Scientist: The target is monomethylamine corrinoid protein 2 (mtmC2) from Methanosarcina mazei: MTNTEIFNKLTNAIVTQDIAGCAKLTQEALDAGISPLDIITKGLSPGMKIIGDKFEAAEIFLPQIMMSGKAMSSAMEILTPELEKTKVEGEEGTGLAITFVAEGDIHDIGHRLVTTMLGANGFDILDLGVDVLNETVIEEAAKRKGQKIILVGSALMTTSMLGQKDLMDRLREENLRDSVKCMFGGAPVSDKWIDEIGADATAENAAEAAKVALNVMK

The starting antibody Fv, with each chain numbered sequentially, is: VH: QVQLVQSGAEVKKPGASVKVSCKASGYTFTRYYMNWVRQAPGQGLEWIGIIIPSGGTTTLDQKFKDRVTITVDKSTSTAYMELSSLRSEDTAVYYCARLPYAFDSPYAFDIWGQGTLVTVSS VL: EIVLTQSPATLSLSPGERATLSCRASQSVDVFGRTYMNWFQQKPGQPPKLLIHDASNRATGVPSRFSGSGSGTDFTLTISSLEPEDFAVYFCLQYSKYPYTFGGGTKVEIK

Co-folded model of the target and the binder:
Amino acid sequence: MTNTEIFNKLTNAIVTQDIAGCAKLTQEALDAGISPLDIITKGLSPGMKIIGDKFEAAEIFLPQIMMSGKAMSSAMEILTPELEKTKVEGEEGTGLAITFVAEGDIHDIGHRLVTTMLGANGFDILDLGVDVLNETVIEEAAKRKGQKIILVGSALMTTSMLGQKDLMDRLREENLRDSVKCMFGGAPVSDKWIDEIGADATAENAAEAAKVALNVMK
Amino acid sequence: QVQLVQSGAEVKKPGASVKVSCKASGYTFTRYYMNWVRQAPGQGLEWIGIIIPSGGTTTLDQKFKDRVTITVDKSTSTAYMELSSLRSEDTAVYYCARLPYAFDSPYAFDIWGQGTLVTVSS
Amino acid sequence: EIVLTQSPATLSLSPGERATLSCRASQSVDVFGRTYMNWFQQKPGQPPKLLIHDASNRATGVPSRFSGSGSGTDFTLTISSLEPEDFAVYFCLQYSKYPYTFGGGTKVEIK
Repeated sequence: MTNTEIFNKLTNAIVTQDIAGCAKLTQEALDAGISPLDIITKGLSPGMKIIGDKFEAAEIFLPQIMMSGKAMSSAMEILTPELEKTKVEGEEGTGLAITFVAEGDIHDIGHRLVTTMLGANGFDILDLGVDVLNETVIEEAAKRKGQKIILVGSALMTTSMLGQKDLMDRLREENLRDSVKCMFGGAPVSDKWIDEIGADATAENAAEAAKVALNVMK
Repeated sequence: QVQLVQSGAEVKKPGASVKVSCKASGYTFTRYYMNWVRQAPGQGLEWIGIIIPSGGTTTLDQKFKDRVTITVDKSTSTAYMELSSLRSEDTAVYYCARLPYAFDSPYAFDIWGQGTLVTVSS
Repeated sequence: EIVLTQSPATLSLSPGERATLSCRASQSVDVFGRTYMNWFQQKPGQPPKLLIHDASNRATGVPSRFSGSGSGTDFTLTISSLEPEDFAVYFCLQYSKYPYTFGGGTKVEIK
């Protein structure tokens, strides 16, 4: 089986919500000598993009995208230990990513993927999880003032937008804005919004998020 | 019983300021945004702005950004909207209305205050 | 800014008739599988009352004669058989993008 055939099968397992098949194919890809990063970026992430596009087009609904997320999570349980073995040197130069999400099932799926991709690209990770208050994010940033930090927040609801602005305002009030970089993602987030609230960046997907975060932290 | 109770009617002269209050009860005040909306006599509804009570951050319609200040007092679960440099066209009923944070919370704009008539006349 | 255009401005009907109210958005109000469009009823001297949330879902206590439909830019409120208490003004609202905006309203009045 060629690497292209393996990647196509991984993509299809995500799209069809084949949780057990996705985990099995992931292990087979590792056994075939395919790097964990290639498995994610060439096999798994394209499937999540397809399912996300179908959700936006109203061809599928929340249960189907949640089940694709579970398939992705099962693969990541296999890949995360392998990524730790190949972690890029340079912790001081890359920095700490503090990741968090507002409450919601779809946010959790994207959040876990973004967190994993950041770790795979050399970031140290502090994953605050879901339903995270701005106060908690600020406390964690304040404890680590002087460290190289990027805050990475995820939102899929338009009603989450004011919370992003509030976090930026609170960072300024606490004299922490210059101590951190701030990146926000999710369907309602635009470049215009990022400029308006004075954040540093946005990204369209998890793979891009890791790339953008590395660039912002340079 | 979830409710929003607003301050009473006000009569003001052009150039003055007005501050309308909106006291929330029956729900967790800091888990909902508060919106302000106005309606001139015989006219439609006009959104003024929104505040997140936990942090106090606002976003306003551009039309109002230089004249409106929205604030909260968390200890009394009360939101305020202050409109300065009043003009006759500011004569309207002013409403507060809540908007939930979370995806799985109650419906958006499900609870409104009773309204506060502000009359601006010379 | 998303402009909501309601039509007709006035709808003159008798009790028992079907009312069909339109709201058109200048941009889509759909974001990632959710439609950020609400319908309200307003009677003189009263605040708006939520009827339909997210285009098609009846709010608690709203009679089954009220239904909403649509997505993207085109939305409809239907009152299947008008009752005397349904003669009021109806507004649509989008909350997908700041500033939040209302339609100009449709007045449903007795013929």

Colleague: Every structure and effect on binding here comes from computation rather than experiment.

Scientist: Would H:Ile52Tyr and H:Thr57Ser in CDR-H2, with L:Val31Ser in CDR-L1, disrupt binding?

Colleague: No, they enhance predicted binding, and this variant becomes the parent. Leaving target residues unprefixed, H:Tyr52 still rests against Leu162 and Asp166, adds Gly163, and hydrogen-bonds to Glu103, which an isoleucine side chain cannot do. H:Ser57 keeps the hydrogen bonds to Asp166 and Asp169 and adds a backbone bond to Asp166. L:Ser31 largely withdraws from Thr158, Ala187 and Pro188. No single swap can take the credit.

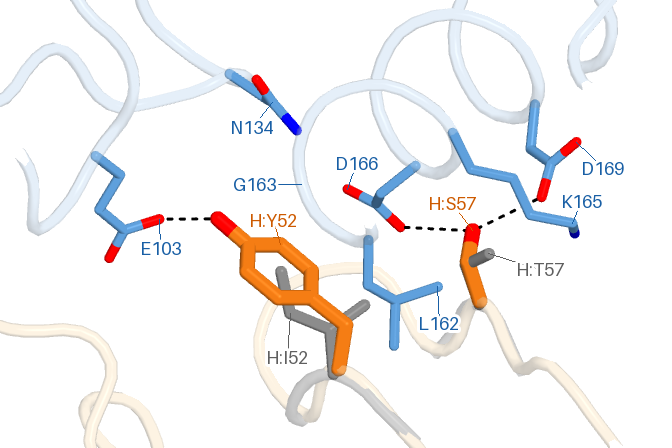
H:Thr57Ser and H:Ile52Tyr near Glu103, Leu162, Asp166 and Asp169, with old side chains gray, new ones orange and target residues blue. Throughout, dashed lines are the polar contacts of just the one model drawn; the discussion ignores those that don't recur across predictions.

Scientist: Is binding preserved, improved, or reduced following L:Ser31Ile?

Colleague: Reduced in the prediction, so the parent stays. Isoleucine restores packing against Thr158, Ala187 and Pro188, and hydrogen bonds appear elsewhere, including one from H:Tyr101 to Glu103. These gains don't explain the decline.

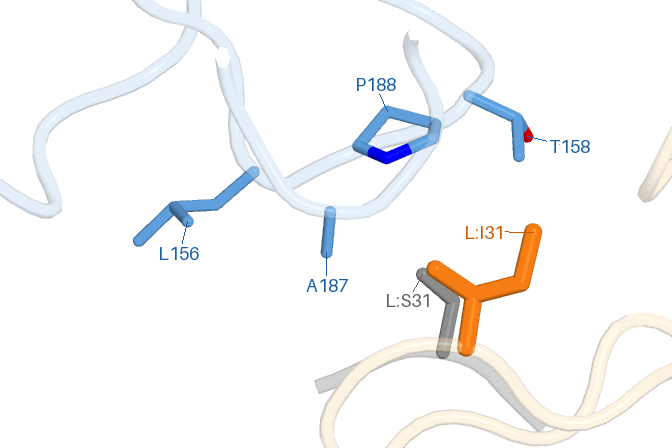
L:Ser31Ile beside Thr158, Ala187 and Pro188.

Scientist: Would L:Phe32Lys in CDR-L1 be considered an affinity-maturing change?

Colleague: No, predicted affinity stays about flat, and the swap isn't kept. Lysine retains Phe55, Leu156 and Ala187, loses Ile65 and gains a backbone hydrogen bond to Glu56. Its long hydrocarbon stem may substitute for much of the ring.

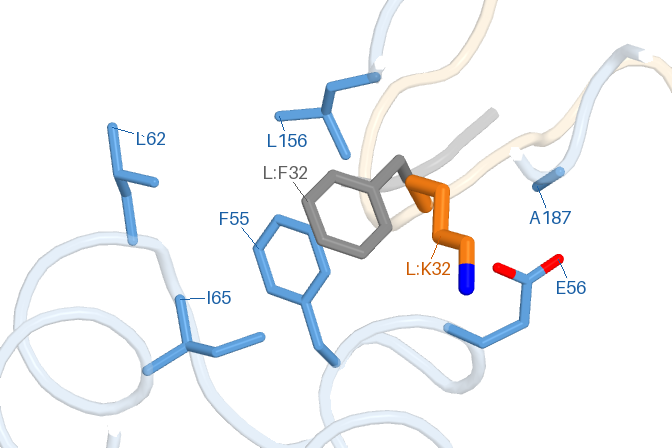
L:Phe32Lys among Phe55, Glu56, Ile65, Leu156 and Ala187.

Scientist: Summarise the binding consequence of H:Tyr52Ile with L:Tyr98Phe in CDR-L3.

Colleague: Greatly reduced predicted binding, so neither is kept. In the parent, H:Tyr52 bonds to Glu103 and L:Tyr98 leans on Trp193. Both swaps remove a hydroxyl, but the variant can't be placed reliably on the target, leaving its contacts unknown.

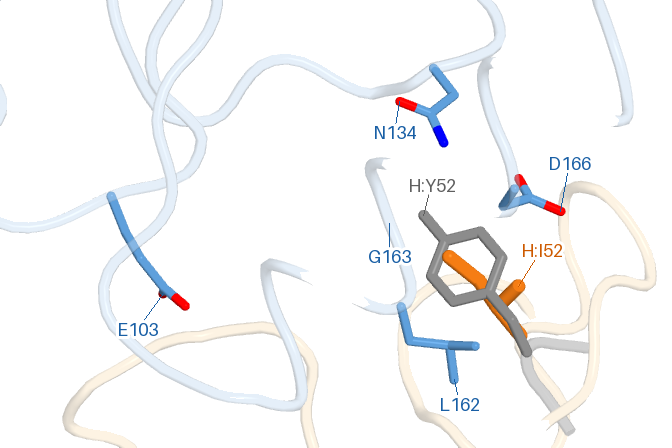
H:Tyr52Ile near Glu103, Leu162, Gly163 and Asp166.

Scientist: Would H:Tyr33Phe in CDR-H1, together with H:Tyr52Ile, disrupt binding?

Colleague: Yes, modelled binding is severely disrupted, and the parent stands. H:Tyr33 lies against Thr159 and Leu162 and hydrogen-bonds to the Thr159 backbone. The new arrangement is uncertain, but neither replacement side chain can hydrogen-bond, so two polar anchors are probably lost.

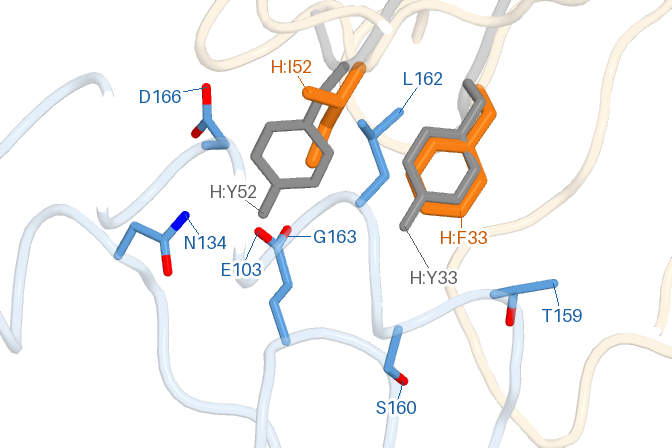
H:Tyr52Ile and H:Tyr33Phe near Glu103, Thr159, Leu162 and Asp166.

Scientist: Is binding preserved, improved, or reduced following H:Tyr52Ile with L:Tyr36Trp in CDR-L1?

Colleague: Sharply reduced, by prediction, so both are dropped. L:Tyr36 touches Thr158 and bonds to its backbone, a fit that bulkier tryptophan may not reproduce, though no dependable structure emerges. All three variants carrying H:Tyr52Ile fall steeply, which suggests that H:Tyr52 matters without isolating it.

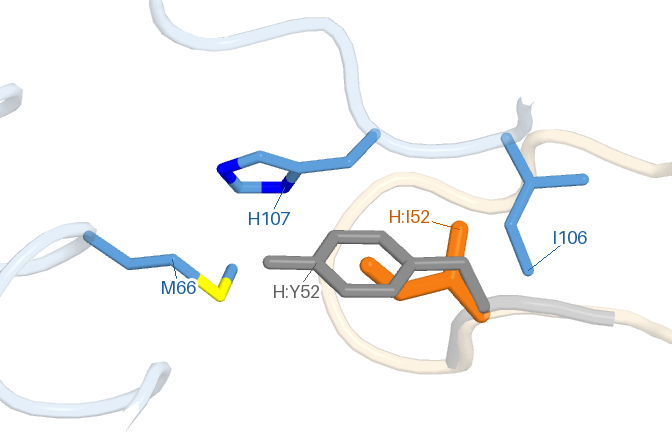
H:Tyr52Ile, with the old binder laid onto the new pose and Met66, Ile106 and His107 drawn.

Scientist: Would L:Phe32Tyr with L:Lys97Asn in CDR-L3 count as affinity-maturing?

Colleague: Yes, the pair matures predicted affinity, making this the new parent. L:Tyr32 keeps Leu156 and Ala187 but gives up Phe55 and Ile65. L:Asn97 just grazes Met161, whereas lysine has no consistent partner. The contacts don't account for the gain, and either swap could be responsible.

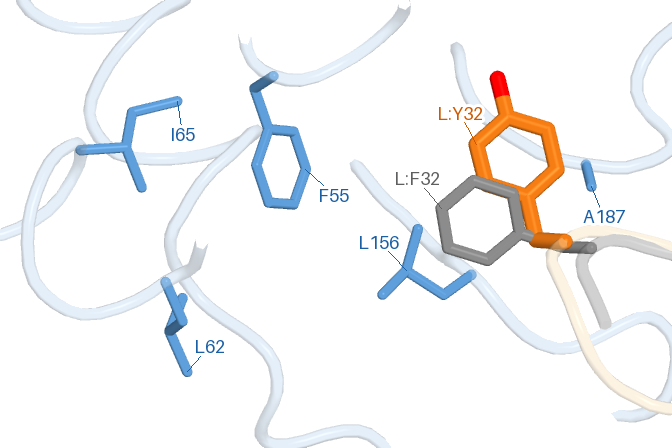
L:Phe32Tyr among Phe55, Ile65, Leu156 and Ala187.

Scientist: Summarise the binding consequence of H:Tyr33Glu with L:Tyr32Phe.

Colleague: Much weaker computed binding, with no trustworthy placement, so the parent remains. Glutamate puts a charge where a ring covers Thr159 and Leu162. That seems more disruptive than returning to the phenylalanine that earlier parents carry beside Leu156, but the effects aren't separated here.

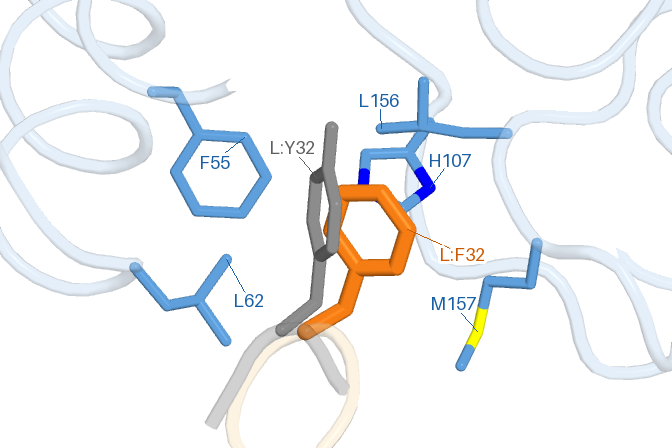
L:Tyr32Phe, with the old binder laid onto the new pose and Phe55, His107, Leu156 and Met157 drawn.

Scientist: Would H:Gly55Tyr in CDR-H2, with L:Tyr32Phe, disrupt binding?

Colleague: Yes, a large loss is predicted, and neither swap carries forward. In the parent, H:Gly55 only brushes Asp166, while L:Tyr32 meets Leu156 and Ala187. A ring in place of glycine might crowd or reshape the loop, but the modelled complex is too uncertain to tell.

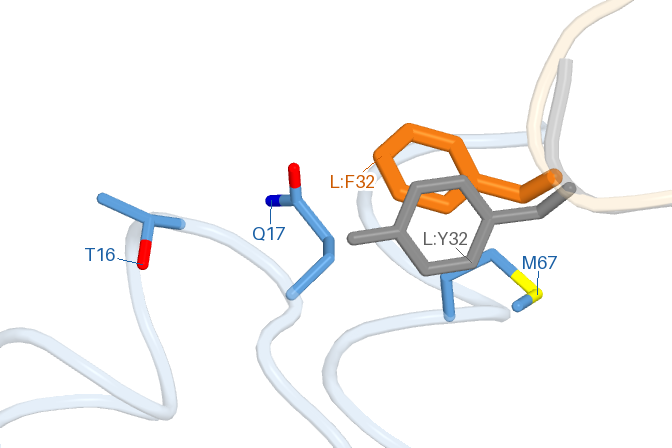
L:Tyr32Phe, with the old binder laid onto the new pose and Thr16, Gln17 and Met67 drawn.

Scientist: Is binding preserved, improved, or reduced following H:Phe103Asn in CDR-H3 with L:Tyr32Val?

Colleague: Slightly reduced in the prediction, so the parent holds. H:Asn103 keeps the backbone-to-backbone hydrogen bond with Gly104 and still touches Ile106 and Met157, but loses His107. L:Val32 retains Leu156 and trades Ala187 for Phe55. The backbone bond needs no particular side chain, which may soften the loss of two rings.

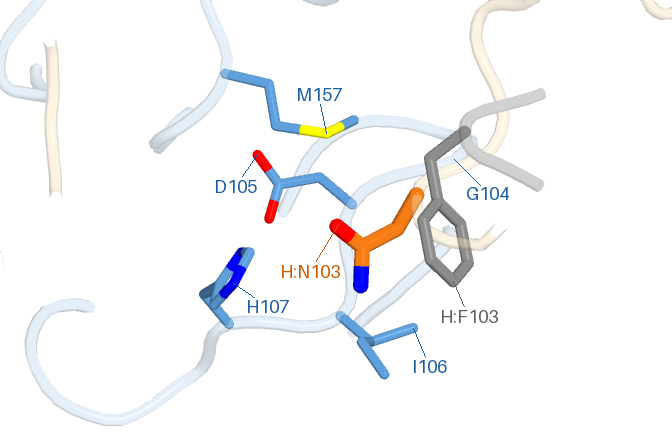
H:Phe103Asn beside Gly104, Ile106, His107 and Met157.

Scientist: Would H:Thr59Trp in CDR-H2, with H:Phe103Leu, be an affinity-maturing change?

Colleague: Yes, predicted affinity rises greatly, and this variant becomes the parent. H:Thr59 scarcely reaches Leu162, Lys165 and Trp193, whereas tryptophan, with its broad ring and NH donor, settles against Trp193 and hydrogen-bonds to Glu196. H:Leu103 loses Ile106 but keeps His107, Met157 and the bond to Gly104, which H:Ala102 now also touches. Tryptophan's new contacts are a plausible cause, though it isn't tested alone.

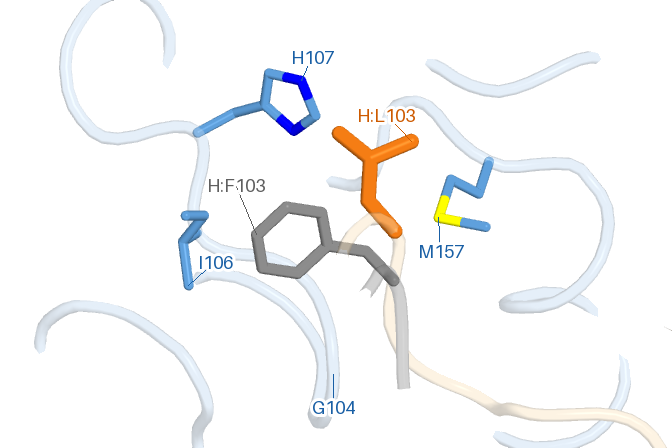
H:Phe103Leu beside Gly104, Ile106, His107 and Met157.

Scientist: Summarise the binding consequence of H:Ile51Trp and H:Ser57Val in CDR-H2, with L:Tyr36His.

Colleague: Far weaker expected binding, so all three are discarded. Valine lacks the hydroxyl that H:Ser57 offers Asp166 and Asp169, histidine may fall short of the Thr158 backbone, and tryptophan adds bulk where H:Ile51 hardly meets Leu162. Without a reliable structure, these remain possible explanations.

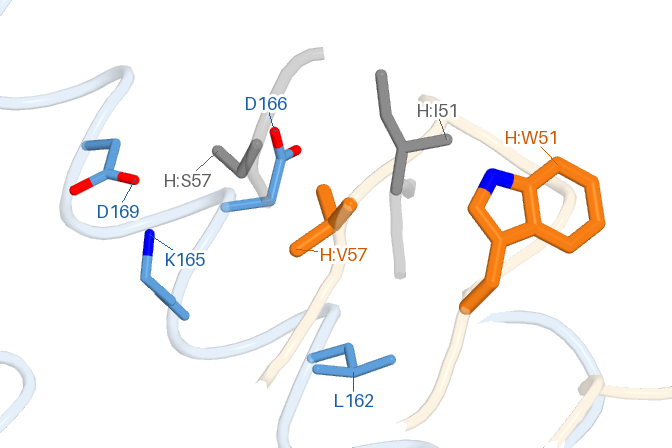
H:Ser57Val and H:Ile51Trp near Leu162, Lys165, Asp166 and Asp169.

Scientist: Would H:Leu103Phe with L:Tyr36Leu disrupt binding?

Colleague: Yes, predicted binding weakens, and the parent is unchanged. L:Leu36 touches Met157 but loses both the packing and the hydrogen bond at Thr158. H:Phe103 keeps Gly104 and Met157 while exchanging His107 for Phe55 and Leu156. Contacts also shift elsewhere, with H:Thr58 releasing Lys165 and H:Ser54 bonding to Glu103. Since earlier parents accommodate H:Phe103, losing L:Tyr36 seems the likelier cause.

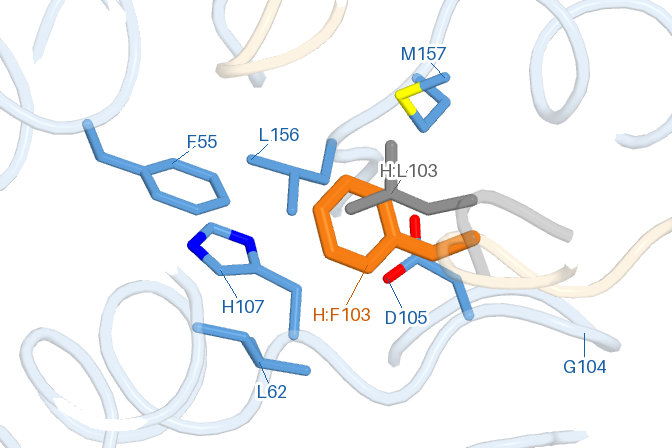
H:Leu103Phe among Phe55, Gly104, His107, Leu156 and Met157.

Scientist: Is binding preserved, improved, or reduced following H:Tyr33Glu alone?

Colleague: Reduced, as computed, so tyrosine stays. Glutamate still touches Leu162 but loses the packing and backbone bond at Thr159. Elsewhere, H:Arg31 loses its salt bridge to Glu103 and H:Trp59 leaves Trp193. New contacts, including a salt bridge from H:Lys74 to Glu135, apparently don't compensate. A shorter, charged side chain seems ill suited to this uncharged patch.

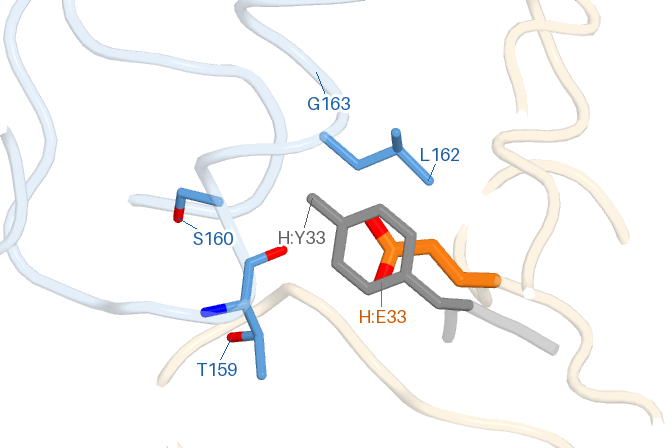
H:Tyr33Glu beside Thr159, Ser160, Leu162 and Gly163.

Scientist: Which variant is best overall?

Colleague: The one carrying H:Ile52Tyr, H:Thr57Ser, H:Thr59Trp, H:Phe103Leu, L:Val31Ser, L:Phe32Tyr and L:Lys97Asn. It is predicted to bind far better than the start, with a confidently modelled interface. Its sequence is: VH: QVQLVQSGAEVKKPGASVKVSCKASGYTFTRYYMNWVRQAPGQGLEWIGIIYPSGGSTWLDQKFKDRVTITVDKSTSTAYMELSSLRSEDTAVYYCARLPYALDSPYAFDIWGQGTLVTVSS VL: EIVLTQSPATLSLSPGERATLSCRASQSVDSYGRTYMNWFQQKPGQPPKLLIHDASNRATGVPSRFSGSGSGTDFTLTISSLEPEDFAVYFCLQYSNYPYTFGGGTKVEIK

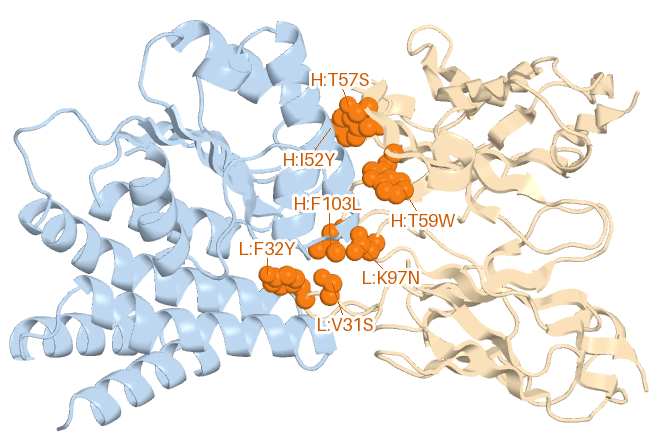
The final complex, with the target pale blue, the binder pale orange and side chains that differ from the start as orange spheres.

Scientist: What does this target want from a binder?

Colleague: The predictions favor tyrosines that both pack and hydrogen-bond along the target's helical surface: L:Tyr36 at Thr158, H:Tyr33 at Thr159, and H:Tyr52 over Leu162, reaching loop residue Glu103. They also favor a small hydroxyl at H:57 for Asp166 and Asp169, and probably tryptophan at H:59 for Trp193 and Glu196. H:Arg31, never varied, pairs with Glu103 and Asp131, while H:103 supplies a backbone bond to Gly104 and hydrophobic packing against Met157.

L:32 looks more tolerant, with tyrosine favored alongside L:Asn97. The predictions argue against replacing the three anchoring tyrosines or putting isoleucine at L:31, despite its extra contacts. Bulky rings at H:51 and H:55 and valine at H:57 are also suspect, though each appears only alongside other swaps.